The target was holo-[acyl-carrier-protein] synthase from an unclassified Candidatus Bipolaricaulota bacterium, an enzyme of the family that attaches phosphopantetheine to acyl carrier protein. The binder was a 119-residue nanobody. All structures and outcomes described here came from computation, and none was measured experimentally.

Target sequence: MGHYKGGKAADCPLSRIGVDLVEVKRIHELLERYGDRFLQRFFSPAEVSYALAVPSPLREERLAARFAAKEAFIKALGKTVPLREVQVLKGERGAPSLEFRGKRYPVSLSHTRDLAVAVVLIPPGRSA

Starting nanobody: QVQLQESGGGLVQAGGSLRLSCAASGTTVSSYLMGWYRQAPGKQREWVAGIFSNGNTFYADFVKGRFTISRDNAKNTVFLQMNSLKPEDTAVYYCNRVSLTRSGGDEPWGKGTQVTVSS

The two are predicted to dock like this:
Amino acid sequence: MGHYKGGKAADCPLSRIGVDLVEVKRIHELLERYGDRFLQRFFSPAEVSYALAVPSPLREERLAARFAAKEAFIKALGKTVPLREVQVLKGERGAPSLEFRGKRYPVSLSHTRDLAVAVVLIPPGRSA
Amino acid sequence: QVQLQESGGGLVQAGGSLRLSCAASGTTVSSYLMGWYRQAPGKQREWVAGIFSNGNTFYADFVKGRFTISRDNAKNTVFLQMNSLKPEDTAVYYCNRVSLTRSGGDEPWGKGTQVTVSS
Repeated sequence: MGHYKGGKAADCPLSRIGVDLVEVKRIHELLERYGDRFLQRFFSPAEVSYALAVPSPLREERLAARFAAKEAFIKALGKTVPLREVQVLKGERGAPSLEFRGKRYPVSLSHTRDLAVAVVLIPPGRSA
Repeated sequence: QVQLQESGGGLVQAGGSLRLSCAASGTTVSSYLMGWYRQAPGKQREWVAGIFSNGNTFYADFVKGRFTISRDNAKNTVFLQMNSLKPEDTAVYYCNRVSLTRSGGDEPWGKGTQVTVSS
């Protein structure tokens, strides 16, 4: 804090962090209510393929984790973007990464049968 | 009762093409997300391609533009055009109606159709 002078402008030297929690039950209810339109509106084709590779309720768990990641990204970003454009990818050794408009961002995911949580980090000097 | 009958498989040389068909009864293919899965011996069934109720399509990453899912609503039939086939595409191919309103239940599966790609 005391080392940083005149740096109150656009570029913060600290990472920005977003966190979001998504109930798996909410995903199930959205799928029941809106069907495949929910998938098409909020998920990329690759994410839909990943979810459909398993039956319910694991399908809903996969979707909840991705949905939480997208919401966490929006919180870290500080503005709204189309959620299907925020894509969670499987990286090397299966670790997830988050991509938006050609840029990758760190993400960590965890879930239970009932709840998914995601943490997204926007490194210093990036404003997506 | 929903019944799905896959056909069109066979033996083909690498680089060749096949067109799979999925004739449906007891359901309307245009009202649901319809998809193709495959299962090779000793492996888990995996997603291949899907067609949304509105007609938009999507594919697993390994497809890389080689396969095309389509449907003929008048014939209540879903297709999978497979081009540039590779030996690793050898599997039993299944079509399925993806029931997004059935949580925790098994999806009805047909007998599938064998695709064998020789090198």

Residues are numbered sequentially along each chain, without an antibody numbering scheme. The site was a mostly helical surface running from target H28 to E60, with acidic side chains among its leucines. The nanobody's CDR2 lay against target D36, L39, Q40 and the stretch from P45 to L52, framework W47 covered target S49 and L52, and CDR3 reached target H28 to D36. Each design was compared with the baseline, the best design up to that point, initially the starting nanobody.

## Design 1: L33K/T101V

Swapping L33K in CDR1 and T101V in CDR3 made the modelled interaction weaker. The lysine settled against target D36, which the leucine had only grazed. The valine kept the threonine's contact with target E32, added H28 and L31, and formed a backbone hydrogen bond to S56. However, binder S53 lost its hydrogen bonds to target D36, which may have outweighed these gains.

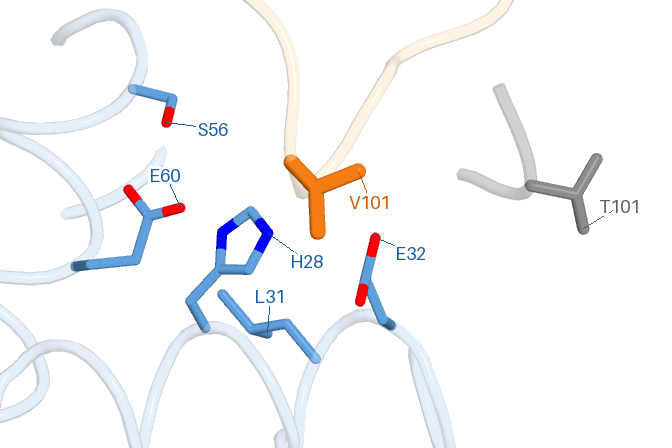
Binder T101V near target H28, L31, E32 and S56, with the old binder laid onto the new pose, the old side chain gray, the new one orange and target residues blue. The close-ups each come from a single predicted structure, whose polar contacts are dashed; the text goes by what most predictions agree on, which may be fewer bonds.

## Design 2: F52Q/R102S

F52Q in CDR2 and R102S in CDR3 were together predicted to be neutral. The phenylalanine had rested on target D36, L39, Q40 and V48, whereas the glutamine engaged only D36, though with a hydrogen bond. Binder S102 bonded through its backbone to target S56, and binder S53 switched its bonding from target D36 to Q40. New polar contacts perhaps offset the lost packing. The baseline was kept.

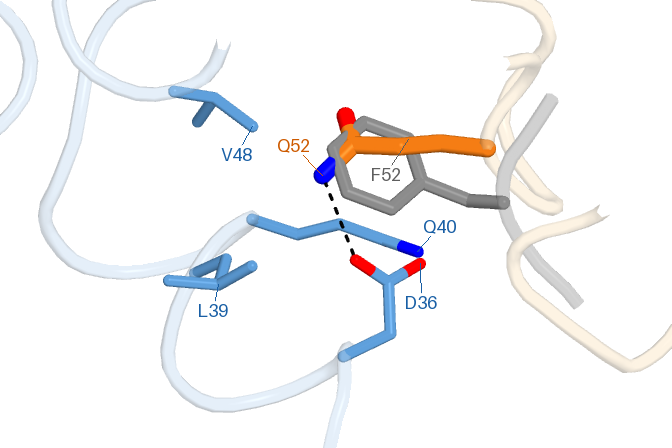
Binder F52Q beside target D36, L39, Q40 and V48.

## Design 3: S53T/F58V

The CDR2 pair S53T/F58V came out ahead in the prediction and became the baseline. Binder T53 retained the backbone hydrogen bond to target D36 but not the serine's additional bond. The valine touched only target V48 and S49, where the phenylalanine had also covered P45 and L52, and binder F52 lost contact with V48. These losses did not explain the improvement, although both new residues are β-branched and may have suited the local backbone.

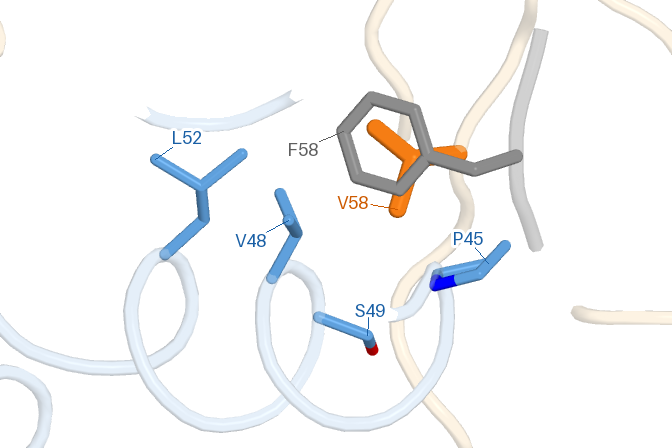
Binder F58V facing target P45, V48, S49 and L52.

## Design 4: V98W/S99D

With V98W/S99D in CDR3, computed binding went down. The tryptophan lay against target L52 and R59, where the valine had scarcely reached L52. The aspartate, despite a charge complementary to target R59, lost the serine's backbone hydrogen bond to it. Binder T101 also left target H28 and L31, both contacts in the baseline, suggesting that the loop had been displaced.

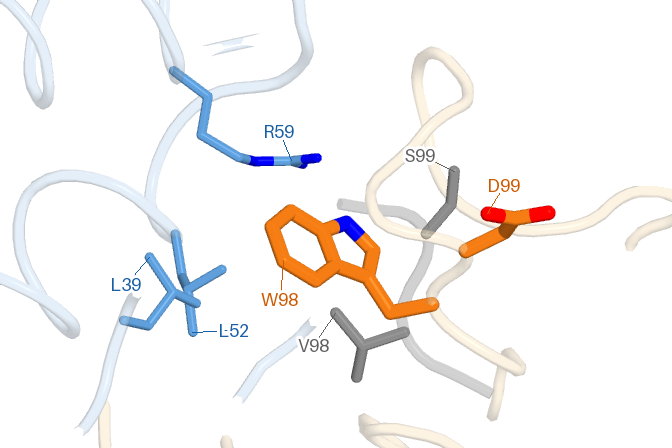
Binder V98W/S99D with target L39, L52 and R59.

## Design 5: L33D/S99P

The design carrying L33D in CDR1 and S99P in CDR3 was predicted to bind far worse. It could not be placed reliably on the target, so its contacts were unknown. The leucine had rested on target D36, where an aspartate would plausibly be repelled. Proline could have altered the backbone that bonded to target R59, but this pair could not separate the two effects.

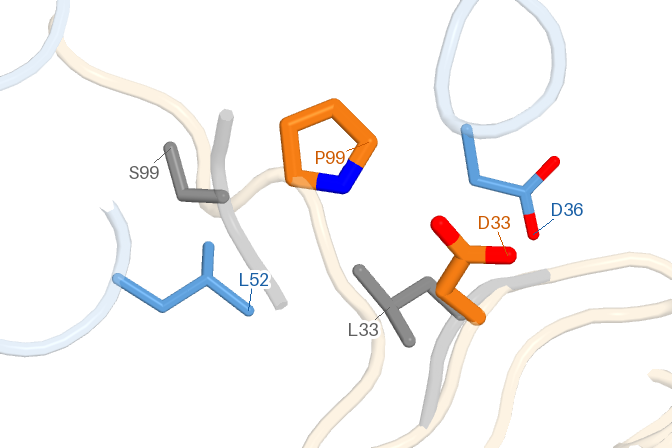
Binder L33D/S99P laid onto the earlier design's pose, with target D36 and L52.

## Design 6: F52R/L100R

F52R in CDR2 with L100R in CDR3 was predicted to be strongly deleterious, and no dependable binding mode emerged. In the baseline, binder F52 covered target D36, L39 and Q40, while binder L100 fitted against target L31, G35 and L39 and made a backbone hydrogen bond to R59. Despite the nearby acids, burying charges on this partly nonpolar surface was probably costly.

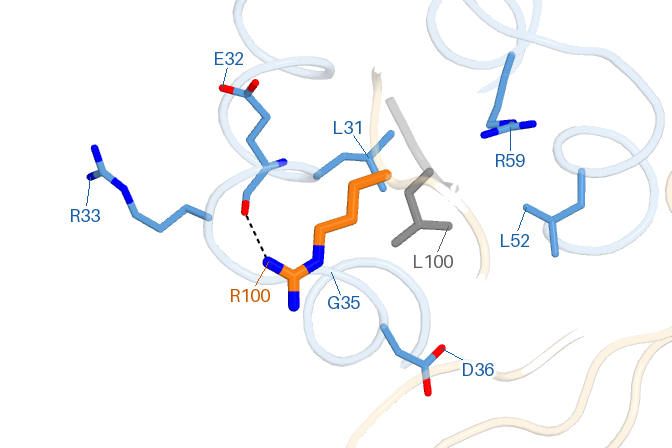
Binder L100R among target L31, E32, G35, D36 and R59.

## Design 7: N56K/V98A

N56K in CDR2 and V98A in CDR3 came out behind in the prediction. The asparagine's hydrogen bond to target Q40 gave way to a glancing lysine contact, and the alanine lost the valine's marginal touch on target L52. The hydrogen bond seemed the more important loss, since a short amide can pair with glutamine more precisely than a long, flexible lysine.

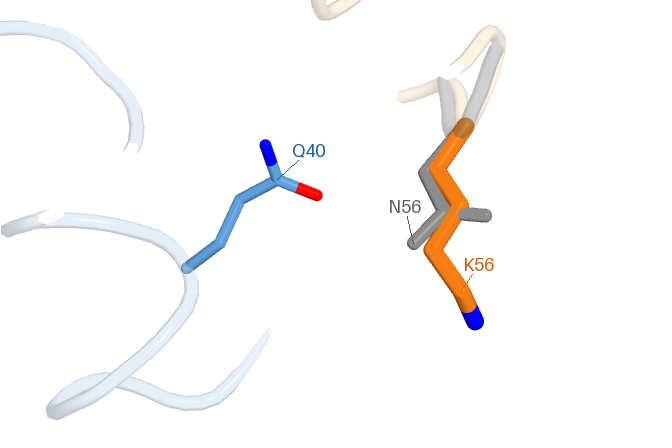
Binder N56K next to target Q40.

## Design 8: F52K/T101P

Computed binding fell sharply with F52K in CDR2 and T101P in CDR3, and the model gave no trustworthy placement. Lysine put a charge where the ring had met target D36, L39 and Q40. The threonine had contacted target H28, L31 and E32 and bonded through its backbone to S56, an arrangement that proline's constrained backbone might not support. Either swap could have been responsible.

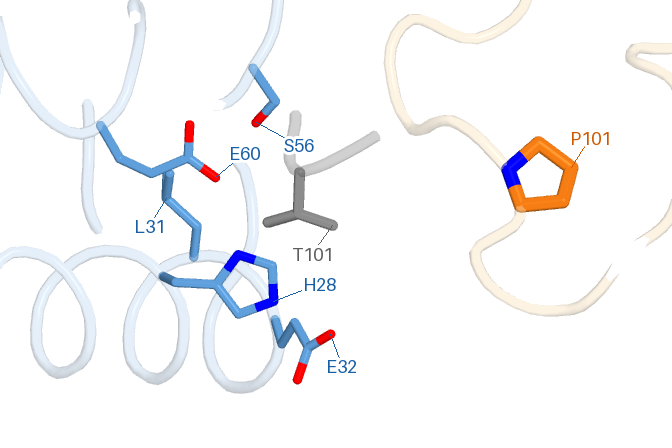
Binder T101P laid onto the earlier design's pose, with target H28, L31, E32 and S56.

## Design 9: T53S/G105D

T53S in CDR2 and G105D in CDR3 left predicted binding about the same, and the baseline stood. Serine made the same backbone hydrogen bond to target D36 as threonine, and neither residue at binder position 105 had a stable target contact. This reversion hinted that F58V had supplied the gain in design 3, although G105D prevented a clean test.

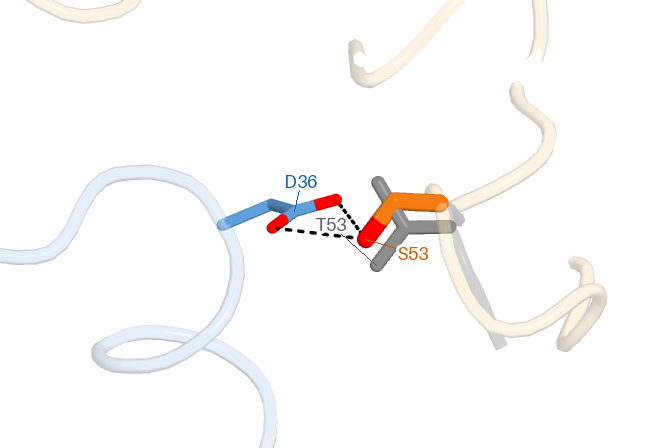
Binder T53S beside target D36.

## Design 10: F52Y/T53W

The CDR2 swaps F52Y/T53W were predicted to be neutral and were not carried forward. Tyrosine kept the contacts with target D36 and Q40 but lost L39. Tryptophan gave up the backbone hydrogen bond to target D36 and leaned on R37 instead. Binder L33 gained a backbone bond to that same aspartate, which may have compensated.

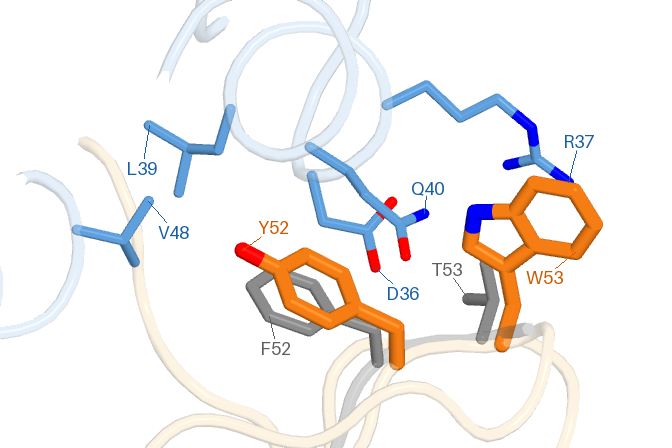
Binder F52Y/T53W with target D36, R37, L39, Q40 and V48.

## Design 11: S103D/G104Q

The modelled interaction grew stronger with S103D/G104Q in CDR3, and this design became the baseline. The serine had by then only brushed target P55 and S56, whereas the aspartate lay against target H28 and hydrogen bonded to it. The glutamine skimmed target L31 and E32, where glycine had made no lasting contact. Binder T101 also gained a hydrogen bond to target E32, and binder R102 a backbone bond to target S56. This network presumably outweighed any repulsion between binder D103 and nearby target E32, though neither swap was tested alone.

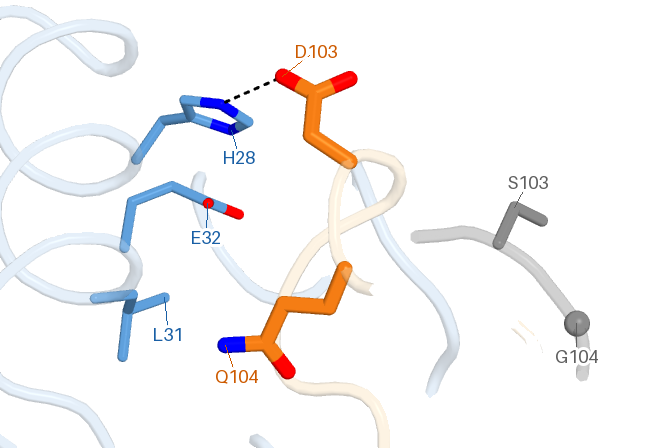
Binder S103D/G104Q near target H28, L31 and E32, with the old binder laid onto the new pose.

## Design 12: Y59P/R102Y

Combining Y59P in CDR2 with R102Y in CDR3 gave a design predicted to bind worse. Proline, which has no amide hydrogen, lost the backbone bond to target S49. The new tyrosine spread over target H28, P57 and E60 but lacked the arginine's backbone bond to S56. The bonds from binder L100 to target R59 and binder D103 to target H28 also disappeared. New framework contacts with target L52 and A53 apparently did not compensate.

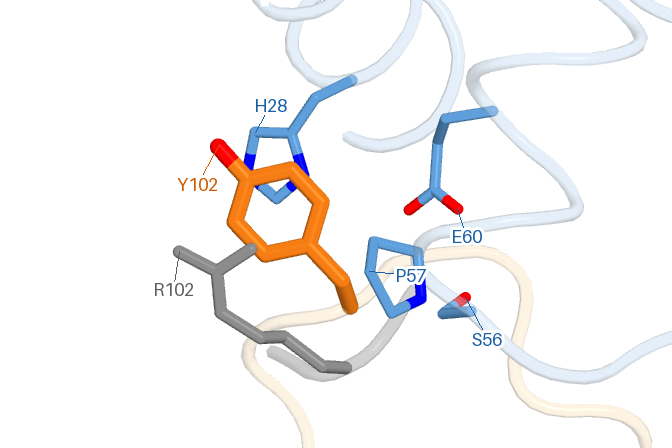
Binder R102Y with target H28, S56, P57 and E60.

## Design 13: F52V/L100I

F52V in CDR2 and L100I in CDR3 came out far behind in the prediction. Valine still touched target D36 and Q40 but no longer L39, while isoleucine preserved the leucine's contacts and added D36. Binder N56 lost its hydrogen bond to target Q40, although binder T53 gained one, and binder R102 lost its bond to target S56. These changes poorly explained so large a drop; β-branching may have disturbed the fit.

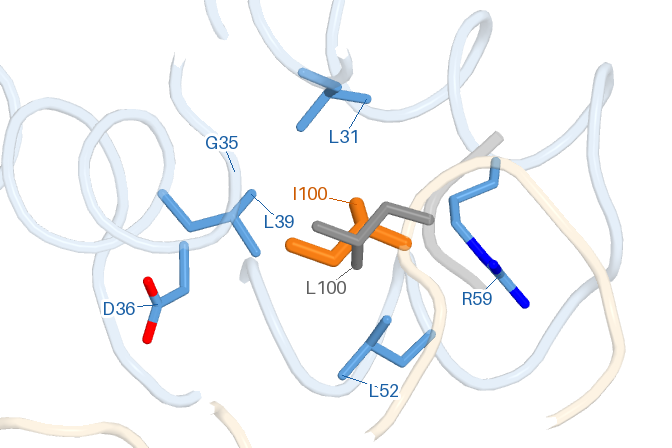
Binder L100I against target L31, G35, D36, L39 and R59.

## Design 14: F52D/N56I

The CDR2 pair F52D/N56I made the modelled interaction much weaker, leaving no credible bound arrangement. An aspartate in place of the ring would face target D36 with a like charge, and an isoleucine side chain could not reproduce the asparagine's hydrogen bond to target Q40. Both probably contributed.

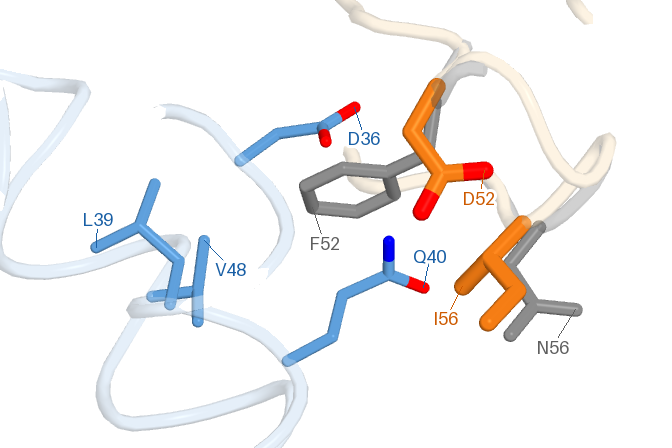
Binder F52D/N56I laid onto the earlier design's pose, with target D36, L39, Q40 and V48.

## Design 15: Y32N/S99P

Computed binding was essentially unchanged by Y32N in CDR1 and S99P in CDR3, so the baseline remained. Binder position 32 had no persistent target contact before or after. Proline kept the serine's backbone hydrogen bond to target R59, presumably through its carbonyl, although binder L100 lost its own. This tolerance pointed to L33D as the likelier problem in design 5, with the caveat that the baseline had since changed.

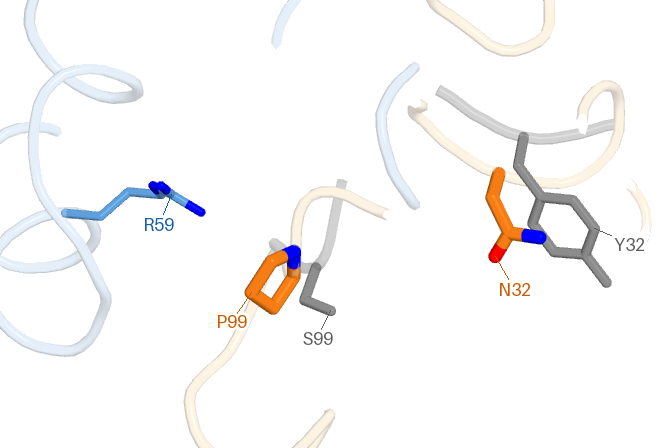
Binder S99P/Y32N, with target R59.

## Design 16: L33Y/L100Y

L33Y in CDR1 together with L100Y in CDR3 was predicted to be highly deleterious. Binder position 33 exchanged its contact with target D36 for one with L52. Binder Y100 still covered target L31, G35 and L39 and now hydrogen bonded to D36, but the backbone bond to R59 was gone. Binder T101 also came away from target H28 and L31, suggesting that the larger rings had pushed CDR3 out of place.

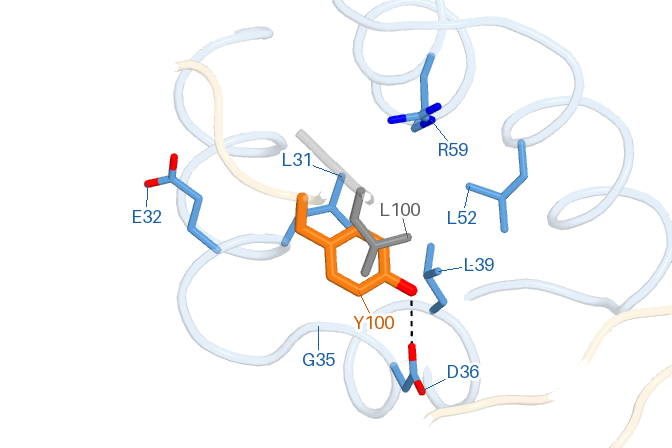
Binder L100Y among target L31, G35, D36, L39 and R59.

## Design 17: F52H/L100S

With F52H in CDR2 and L100S in CDR3, the nanobody was predicted to bind much worse. Histidine hydrogen bonded to target D36 and touched V48, but gave up the packing on L39 and Q40. Serine barely reached target L31, abandoning G35, L39 and the backbone bond to R59. Hydrogen bonds from binder N56, R102 and D103 were lost too, as might follow from removing a central nonpolar anchor.

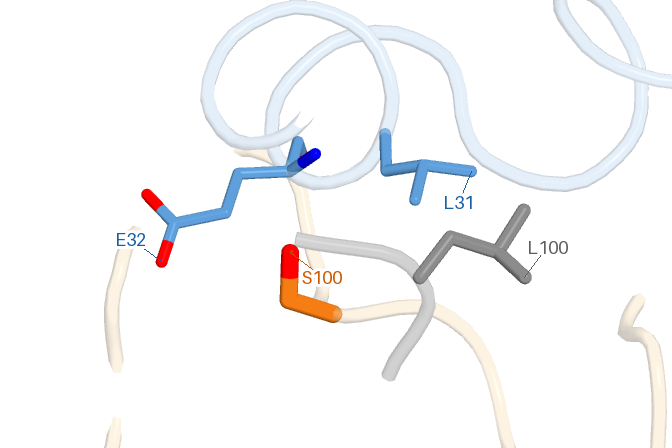
Binder L100S near target L31 and E32, with the old binder laid onto the new pose.

## The resulting design and the target's preferences

The best design overall was design 11, which carried S53T/F58V/S103D/G104Q. It was predicted to bind better than the starting nanobody, with a confidently modelled interface.

Final nanobody: QVQLQESGGGLVQAGGSLRLSCAASGTTVSSYLMGWYRQAPGKQREWVAGIFTNGNTVYADFVKGRFTISRDNAKNTVFLQMNSLKPEDTAVYYCNRVSLTRDQGDEPWGKGTQVTVSS

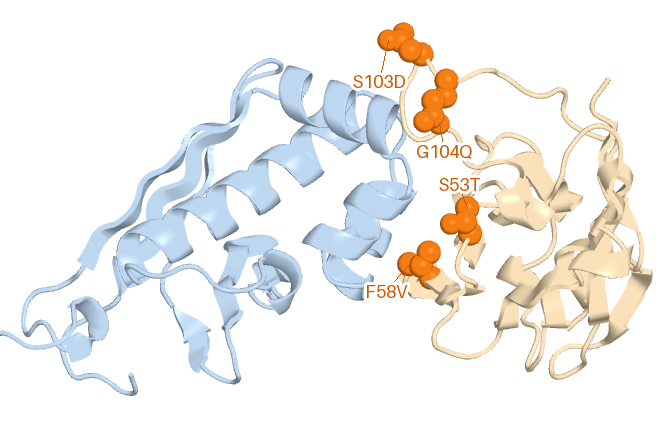
The whole final complex, with the target pale blue, the binder pale orange and side chains that differ from the start as orange spheres.

Because swaps came in pairs, preferences at single positions remained inferences. The predictions favored leucine at binder position 100, against target L31, G35 and L39; every design that replaced it, even with isoleucine, fell far behind. At binder position 52, over target D36, L39 and Q40, they favored keeping phenylalanine, although tyrosine and glutamine appeared in neutral designs. Binder L33 was best retained beside target D36, and valine sufficed at binder position 58, over target V48 and S49, alongside the framework contact from binder W47.

Around this packing, the predictions favored short polar side chains: threonine or serine at binder position 53 for target D36, asparagines at 54 and 56 for target Q40, threonine at 101 for target E32, and aspartate at 103, accompanied by Q104, for target H28. They also favored preserving the backbone hydrogen bonds to target S49, S56 and R59. They disfavored charges at binder positions 33, 52 and 100, prolines at 59 and 101, and larger CDR3 side chains that added contacts at the expense of the loop's existing hydrogen bonds.